User: The target is the haemophore haem-binding domain-containing protein of Mycobacteroides abscessus.

Target sequence: MQATNSALGIYFDKYPEANAVITDAYLQPESVGASNIRAYFAAHPQQDRELKDIMAPLDDKKRECRTV

Starting minibinder: SEEEEELEEELLEELQRVLLIIVENFVRTMAERNMKEVRRRGELSEEVVRKIRRTAKRALRDMVKEYGLEKKAEEVEEFLEELEEIIRELAKQ

Folding the sequences together gives this model.
């Protein structure tokens, strides 16, 4: 039995309002949802940075694929 | 090349793990928002489950496009089938 704590899961526990905005965005038309997500993170730059840091390893892996 | 293919497979696997975490979080959030009905029925409604499936498919397609994995179409389709089964199991809790 594995309890998996991921940085992303911890992030959503730490920032429940960000979780709510993202959840609501997927319940809205795509353009409206994207706009609301952008507005939220523009108002909360620290939360935006923390999420980007969590996703950075995926961006690094993408860059590795392009250089091979 | 063989090396390029291995890196792309690793990237797809990592995206799949990330998507599963997002889907689990989304299902939990939807269950919390529909708590009265979940307590009465013992599960999420089919309408809510359909919304979750649609959202997960959209997210997967966006991630595949963002990370340049369009040539992995067969693997993406296989994961979508697994994801639908996982969503139904999560919805029964």

All structures here are predicted, and every binding outcome is computed from them rather than measured.

Binder Leu7 rests against target Glu64, Cys65 and Val68, and binder Ile22 against target Leu8. Is the L7A, I22N design predicted to be the better binder?

Reply: No, predicted far worse, with no reliable placement on the target. Shrinking one hydrophobic side chain and making another polar probably loosens helix 1 at two separate points. The starting design remains the incumbent.

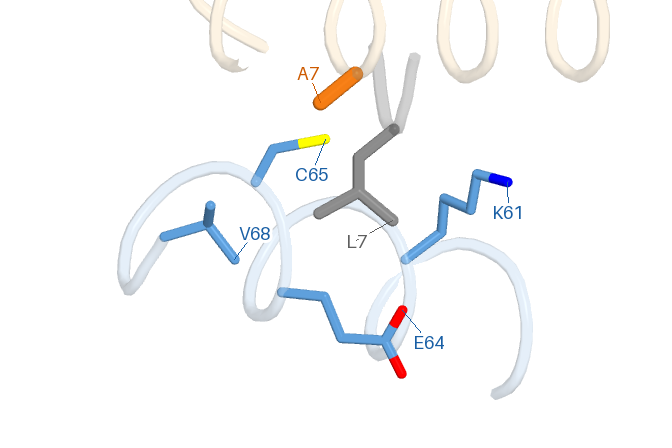
L7A is shown near target Glu64, Cys65 and Val68, with the old side chain gray, the new one orange and target residues blue. In every panel, a dashed line is a polar contact in that particular model; only those that persist from model to model count as bonds in the text.

User: Binder Ile21 touches target Leu8, and Thr55, in binder helix 2, touches target Tyr26. Is I21V with T55A likely to gain or lose affinity?

Reply: Likely to gain a great deal, making this the incumbent. Val21 fits against target Asn5, Leu8 and Phe12, Ala55 keeps target Tyr26, and binder Arg58 gains hydrogen bonds to the target backbone at Ala25 and Gln28. Smaller side chains may let the helices seat better, though neither replacement can be credited alone.

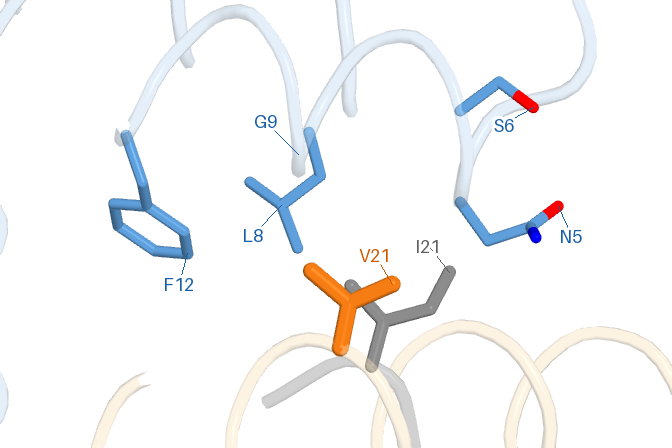
I21V is shown with target Asn5, Leu8 and Phe12.

User: Binder Arg17 meets target Asn5, Val18 meets target Thr4 and Asn5, Asn25 meets target Phe12 and Asn19, and Ala59 meets target Tyr26. How would you describe the impact of R17K, V18I, N25S and A59H?

Reply: Strongly negative, most likely. Lys17 and Ile18 keep their partners and His59 hydrogen-bonds to target Tyr26, but Ser25 hardly reaches the surface. Lost packing there, or crowding at binder position 59, may be responsible.

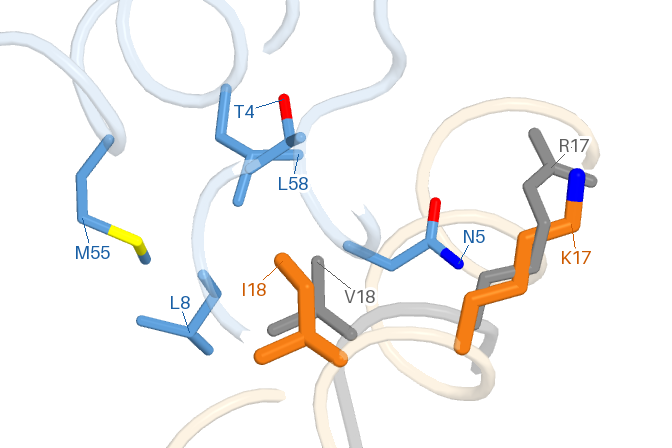
V18I and R17K appear beside target Thr4, Asn5 and Leu58.

User: Binder Leu7 and Glu8 both contact target Cys65, Leu15 grazes target Leu58, and Ile22 touches target Leu8. Do L7V, E8A, L15Y and I22L do anything to binding?

Reply: Yes, they are predicted to weaken it greatly. Val7 keeps target Cys65 but loses Glu64 and Val68, Ala8 has no lasting partner, and Leu22 shifts to target Phe12. Helix 1 plausibly fits less snugly.

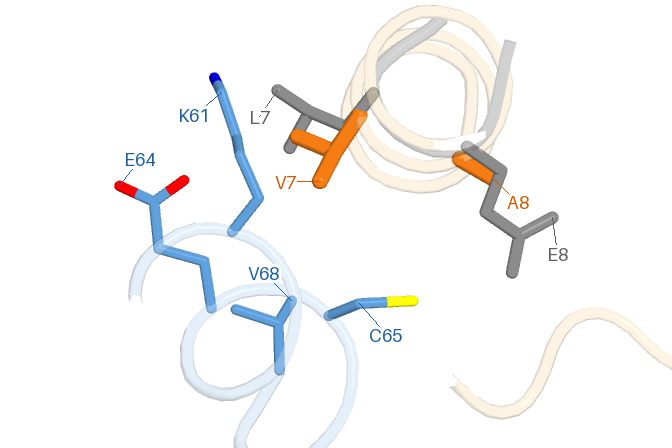
L7V and E8A are shown near target Glu64, Cys65 and Val68.

User: Binder Leu15 only brushes target Leu58, while Ala59 lies against target Tyr26. What's the effect of L15S with A59S, in brief?

Reply: Very negative, by prediction. The binder sits differently, with Ser15 faintly touching target Glu64 and Cys65, and Ser59 only skimming target Tyr26. The nonpolar originals may support the incumbent's arrangement.

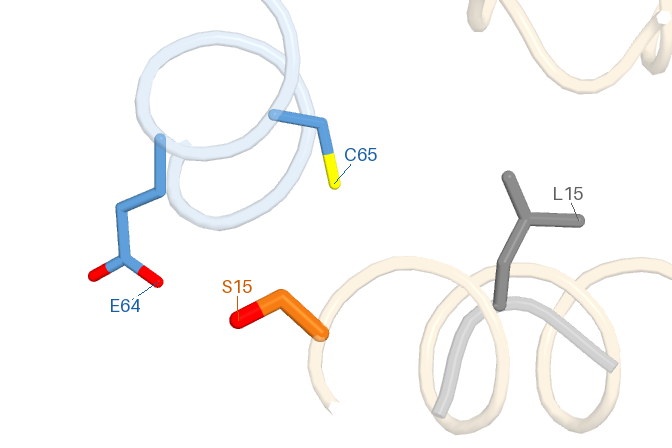
L15S is shown near target Glu64 and Cys65, with the old binder laid onto the new pose.

User: Binder Phe26 leans on target Thr23 and Tyr26, and Arg28 forms a salt bridge with target Asp13. Is the F26Y, R28Y design predicted to bind better?

Reply: No, predicted much worse. The binder's new Tyr26 keeps only target Thr23, and its Tyr28 makes no stable contact. Losing both an aromatic contact and a charge pair is the likely cost.

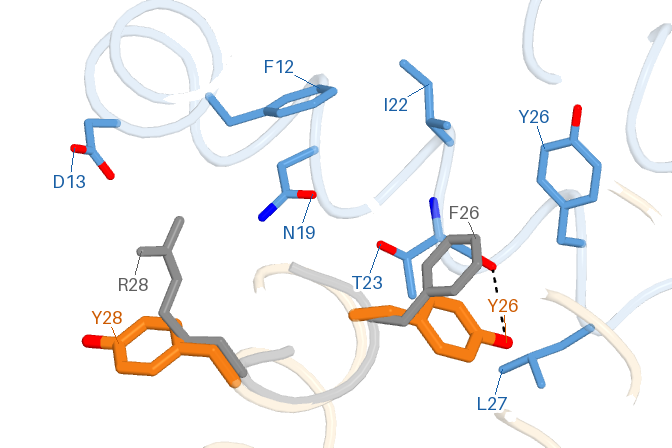
F26Y and R28Y appear with target Asp13, Thr23 and Tyr26.

User: Binder Glu4 grazes target Cys65 and Val68, and Lys51 grazes target Leu27. Assess whether E4L with K51L gains or loses affinity.

Reply: Likely to gain, and both replacements join the incumbent. Leu4 settles onto target Cys65 and Val68, while Leu51 stays marginal. Leucine probably suits that nonpolar patch better than glutamate does, although E4L is not tested alone.

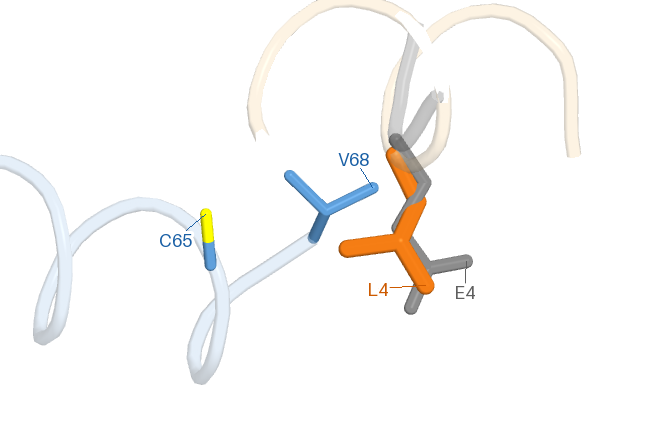
E4L is shown beside target Cys65 and Val68.

User: Binder Ser1 brushes target Val68, Leu7 contacts target Glu64 and Cys65, Glu14 contacts target Leu58, and Val18 contacts target Thr4, Asn5 and Leu58. What impact do S1Y, L7N, E14V and V18L have?

Reply: Severely negative, most likely. No dependable bound arrangement emerges, so contacts cannot explain it. Putting polar asparagine in place of binder Leu7 is one suspect.

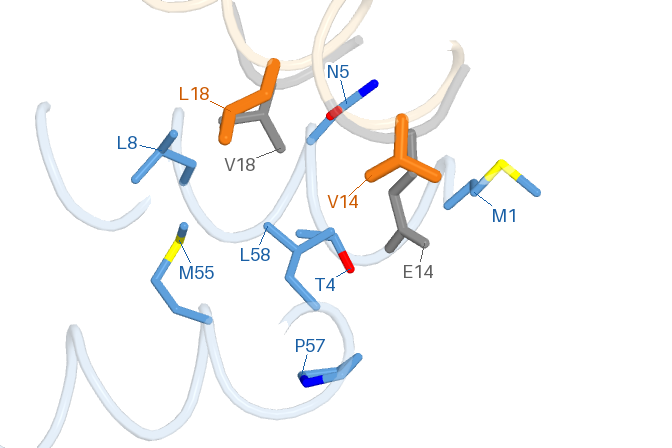
V18L and E14V appear near target Thr4, Asn5 and Leu58.

User: Binder Glu10 forms a salt bridge with target Lys61, and Glu14 lies along target Leu58. Does E10Y with E14D change binding at all?

Reply: Yes, it is expected to weaken it. Tyr10 scarcely reaches target Lys61, while Asp14 takes over the salt bridge and still touches target Leu58. The relocated charge pair may be an incomplete substitute.

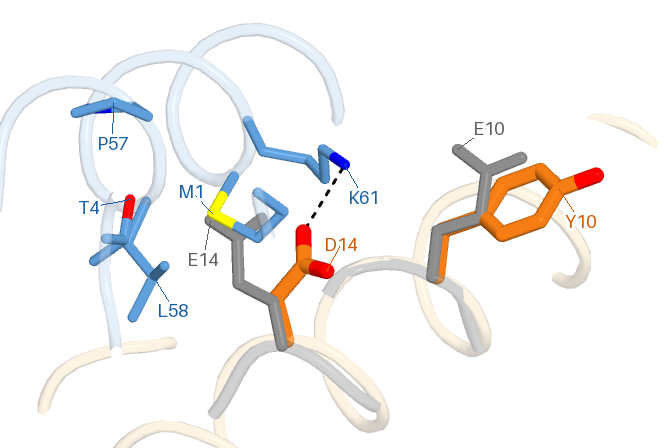
E14D and E10Y are shown with target Leu58 and Lys61.

User: Binder Glu8 and Leu51 skim target Cys65 and Leu27 respectively, and Asn25 touches target Phe12. Binder Tyr67 contacts target Leu58 and Lys62 and hydrogen-bonds to Asp59. Briefly, what's the effect of E8Y, N25L, L51M and Y67N?

Reply: Sharply negative in the prediction, which leaves the binder's position uncertain. Asparagine is probably too short to do the work of binder Tyr67, but the other replacements may contribute.

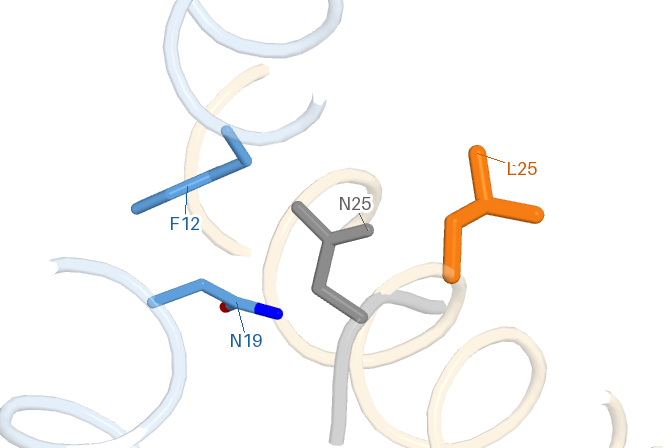
N25L is shown near target Phe12 and Asn19, with the variant laid onto the incumbent's pose.

User: Binder Leu11 touches target Lys61, Arg33 pairs with target Asp24, and Leu51 grazes target Leu27. Binder Glu66 holds target Lys62 by a salt bridge and a backbone hydrogen bond. Is L11W, R33L, L51H, E66L predicted to be the better design?

Reply: No, predicted far worse, without a trustworthy docking. The leucines cannot form those salt bridges, and tryptophan may be too bulky for its site.

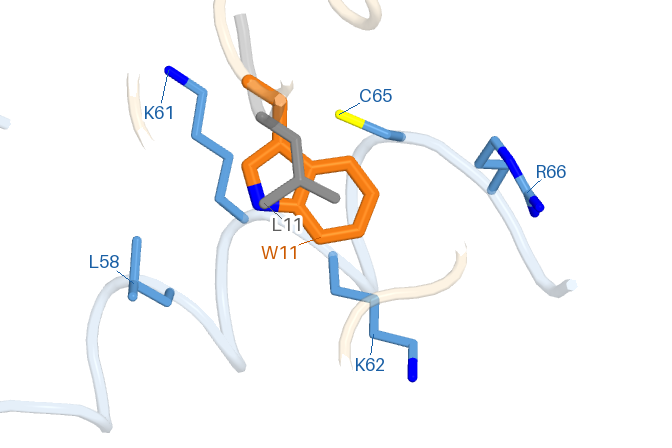
L11W appears among target Leu58, Lys61 and Lys62.

User: Binder Arg17 touches target Asn5. Binder Arg58 lies against target Tyr26 and hydrogen-bonds to the target backbone at Ala25, Tyr26 and Gln28. Is R17Y with R58E likely to gain or lose affinity?

Reply: Likely to lose a lot. Tyr17 touches target Met1 and Asn5, and Glu58 still meets target Tyr26, but the backbone bonds vanish. Glutamate cannot donate hydrogen bonds to carbonyls as arginine does, which probably matters here.

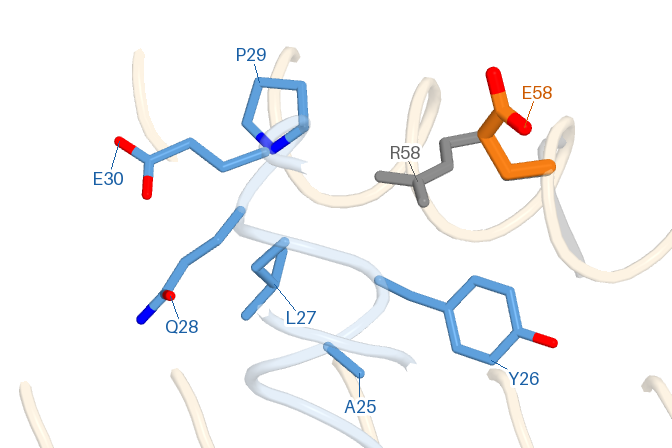
R58E is shown with target Ala25, Tyr26, Gln28 and Glu30.

User: Binder Leu4 covers target Cys65 and Val68, Glu8 brushes that cysteine, Glu10 pairs with target Lys61, and Phe26 meets target Thr23 and Tyr26. How would you describe the impact of L4R, E8D, E10W and F26L?

Reply: Strongly negative, most likely. Arg4 bonds to the backbone of target Cys65 but loses Val68, Trp10 trades the salt bridge for packing on target Leu58 and Lys61, and Leu26 misses target Tyr26. The new contacts apparently do not repay the losses.

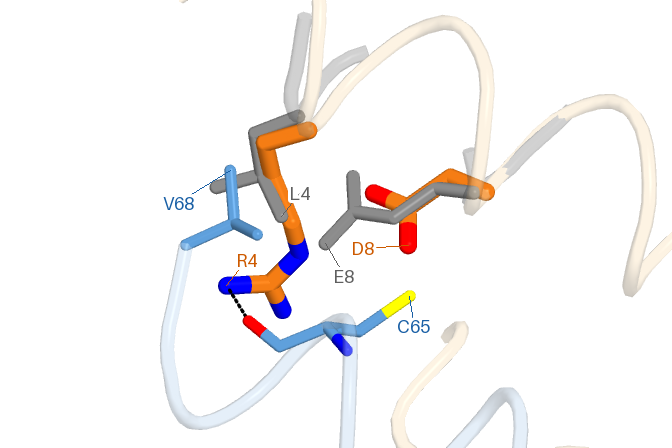
L4R and E8D appear beside target Cys65 and Val68.

User: Binder Thr29 hydrogen-bonds to target Asn19 and touches Thr23. Binder Leu15 grazes target Leu58, while binder Glu24 and Ile87 have no lasting target partners. Do L15V, E24R, T29H and I87V affect binding?

Reply: Yes, they are predicted to strengthen it, and all enter the incumbent. His29 rests on target Ala20 and Thr23 and hydrogen-bonds to Asp24, while binder Asn25 gains a backbone hydrogen bond with target Asn19. Histidine's longer reach may help, but the other replacements, despite making little or no contact, could act indirectly.

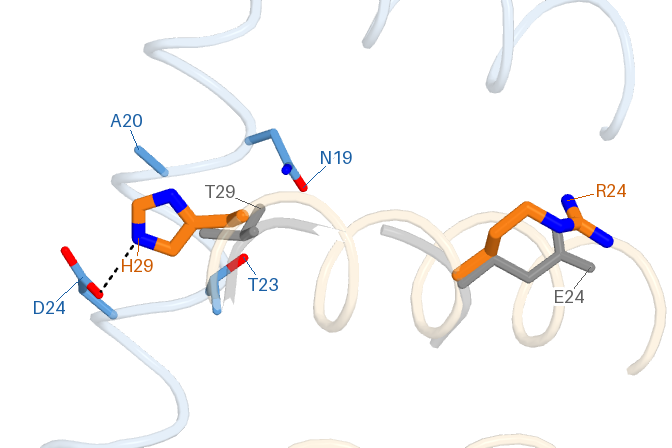
T29H and E24R are shown with target Asn19, Ala20, Thr23 and Asp24.

User: Binder Arg17 touches target Asn5, Arg28 pairs with target Asp13, Met63 skims target Met55 and Leu58, and Tyr67 engages target Leu58, Asp59 and Lys62. In short, what's the effect of R17Y, R28K, M63L and Y67N?

Reply: Very negative, as computed, and no convincing complex forms. Both designs carrying Y67N fare this way, which suggests the tyrosine's ring and hydroxyl matter without proving it.

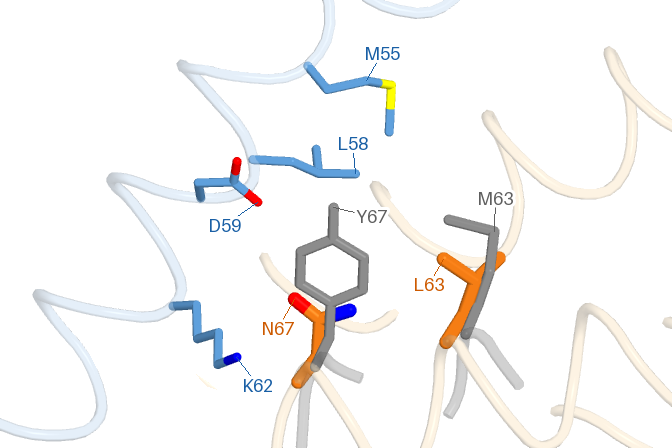
Y67N and M63L appear near target Leu58, Asp59 and Lys62, with the variant laid onto the incumbent's pose.

User: Binder Val18 sits against target Thr4 and Asn5, and Ala59 against target Tyr26. Is V18R with A59L predicted to bind better?

Reply: No, predicted worse. Arg18 hydrogen-bonds to target Thr4 and the Ile54 backbone, and lies among target Leu8, Met55 and Leu58. Leu59 keeps target Tyr26, but binder Tyr67 loses its bond to target Asp59. Placing a charge in nonpolar surroundings may cost more than the added contacts return.

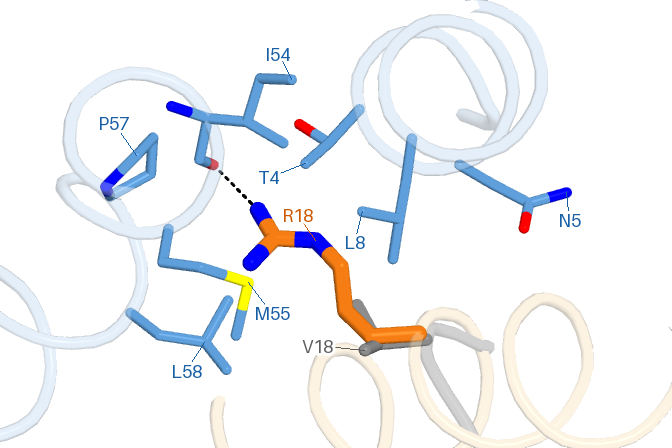
V18R is shown with target Thr4, Leu8, Ile54, Met55 and Leu58.

User: Binder Val21 touches target Asn5 and Leu8, and His29 engages target Ala20, Thr23 and Asp24. Is V21K with H29S likely to gain or lose affinity?

Reply: Likely to lose heavily. Lys21 contacts target Asn5, Leu8 and Gly9, while Ser29 bonds to target Asn19 but gives up Ala20 and Asp24. A long, charged residue beside target Leu8 and serine's short reach could both hurt.

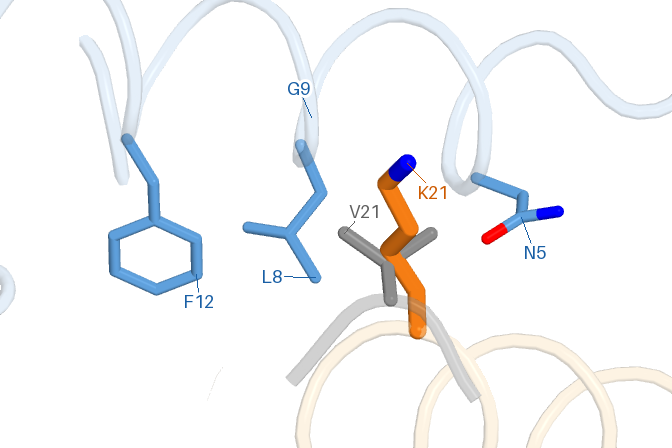
V21K appears beside target Asn5, Leu8, Gly9 and Phe12.

User: Which design is best overall?

Reply: The incumbent carrying E4L, L15V, I21V, E24R, T29H, K51L, T55A and I87V. It is predicted to bind far better than the start, with a confidently modelled interface.

Final sequence: SEELEELEEELLEEVQRVLLVIVRNFVRHMAERNMKEVRRRGELSEEVVRLIRRAAKRALRDMVKEYGLEKKAEEVEEFLEELEEIVRELAKQ

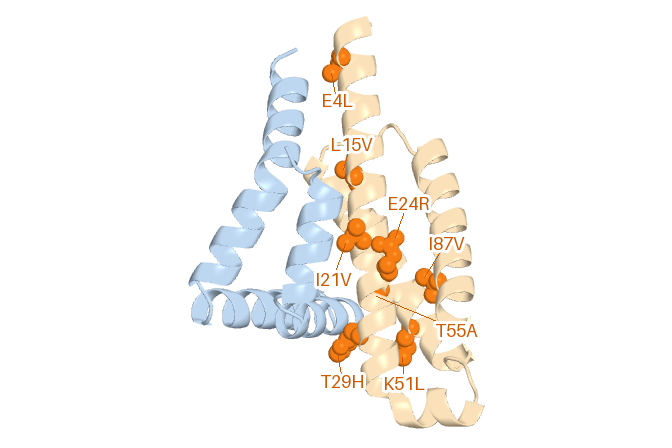
The final complex shows the target in pale blue and the binder in pale orange, with side chains that differ from the start as orange spheres.

User: What does this target want from a binder?

Reply: Since replacements come in groups, each preference is an inference. The predictions favor nonpolar packing along binder helix 1: Leu4 and Leu7 around target Glu64, Cys65 and Val68, compact Val18 and Val21 near target Asn5, Ile22 on target Leu8, and aromatic Phe26 against target Tyr26. On helix 2, they favor small Ala55 and Ala59 beside that same tyrosine.

They also favor matched polar partners: binder Glu10, Arg28, Arg33 and Glu66 with target Lys61, Asp13, Asp24 and Lys62 respectively. Hydrogen bonds link binder Asn25 to target Asn19, His29 to target Asp24, Arg58 to the target backbone and Tyr67 to target Asp59.

They disfavor shrinking binder Leu7 or Tyr67, enlarging Ala59, breaking the salt bridges, reversing the charge of Arg58, and putting long, charged side chains at binder positions 18 or 21, even when these add contacts.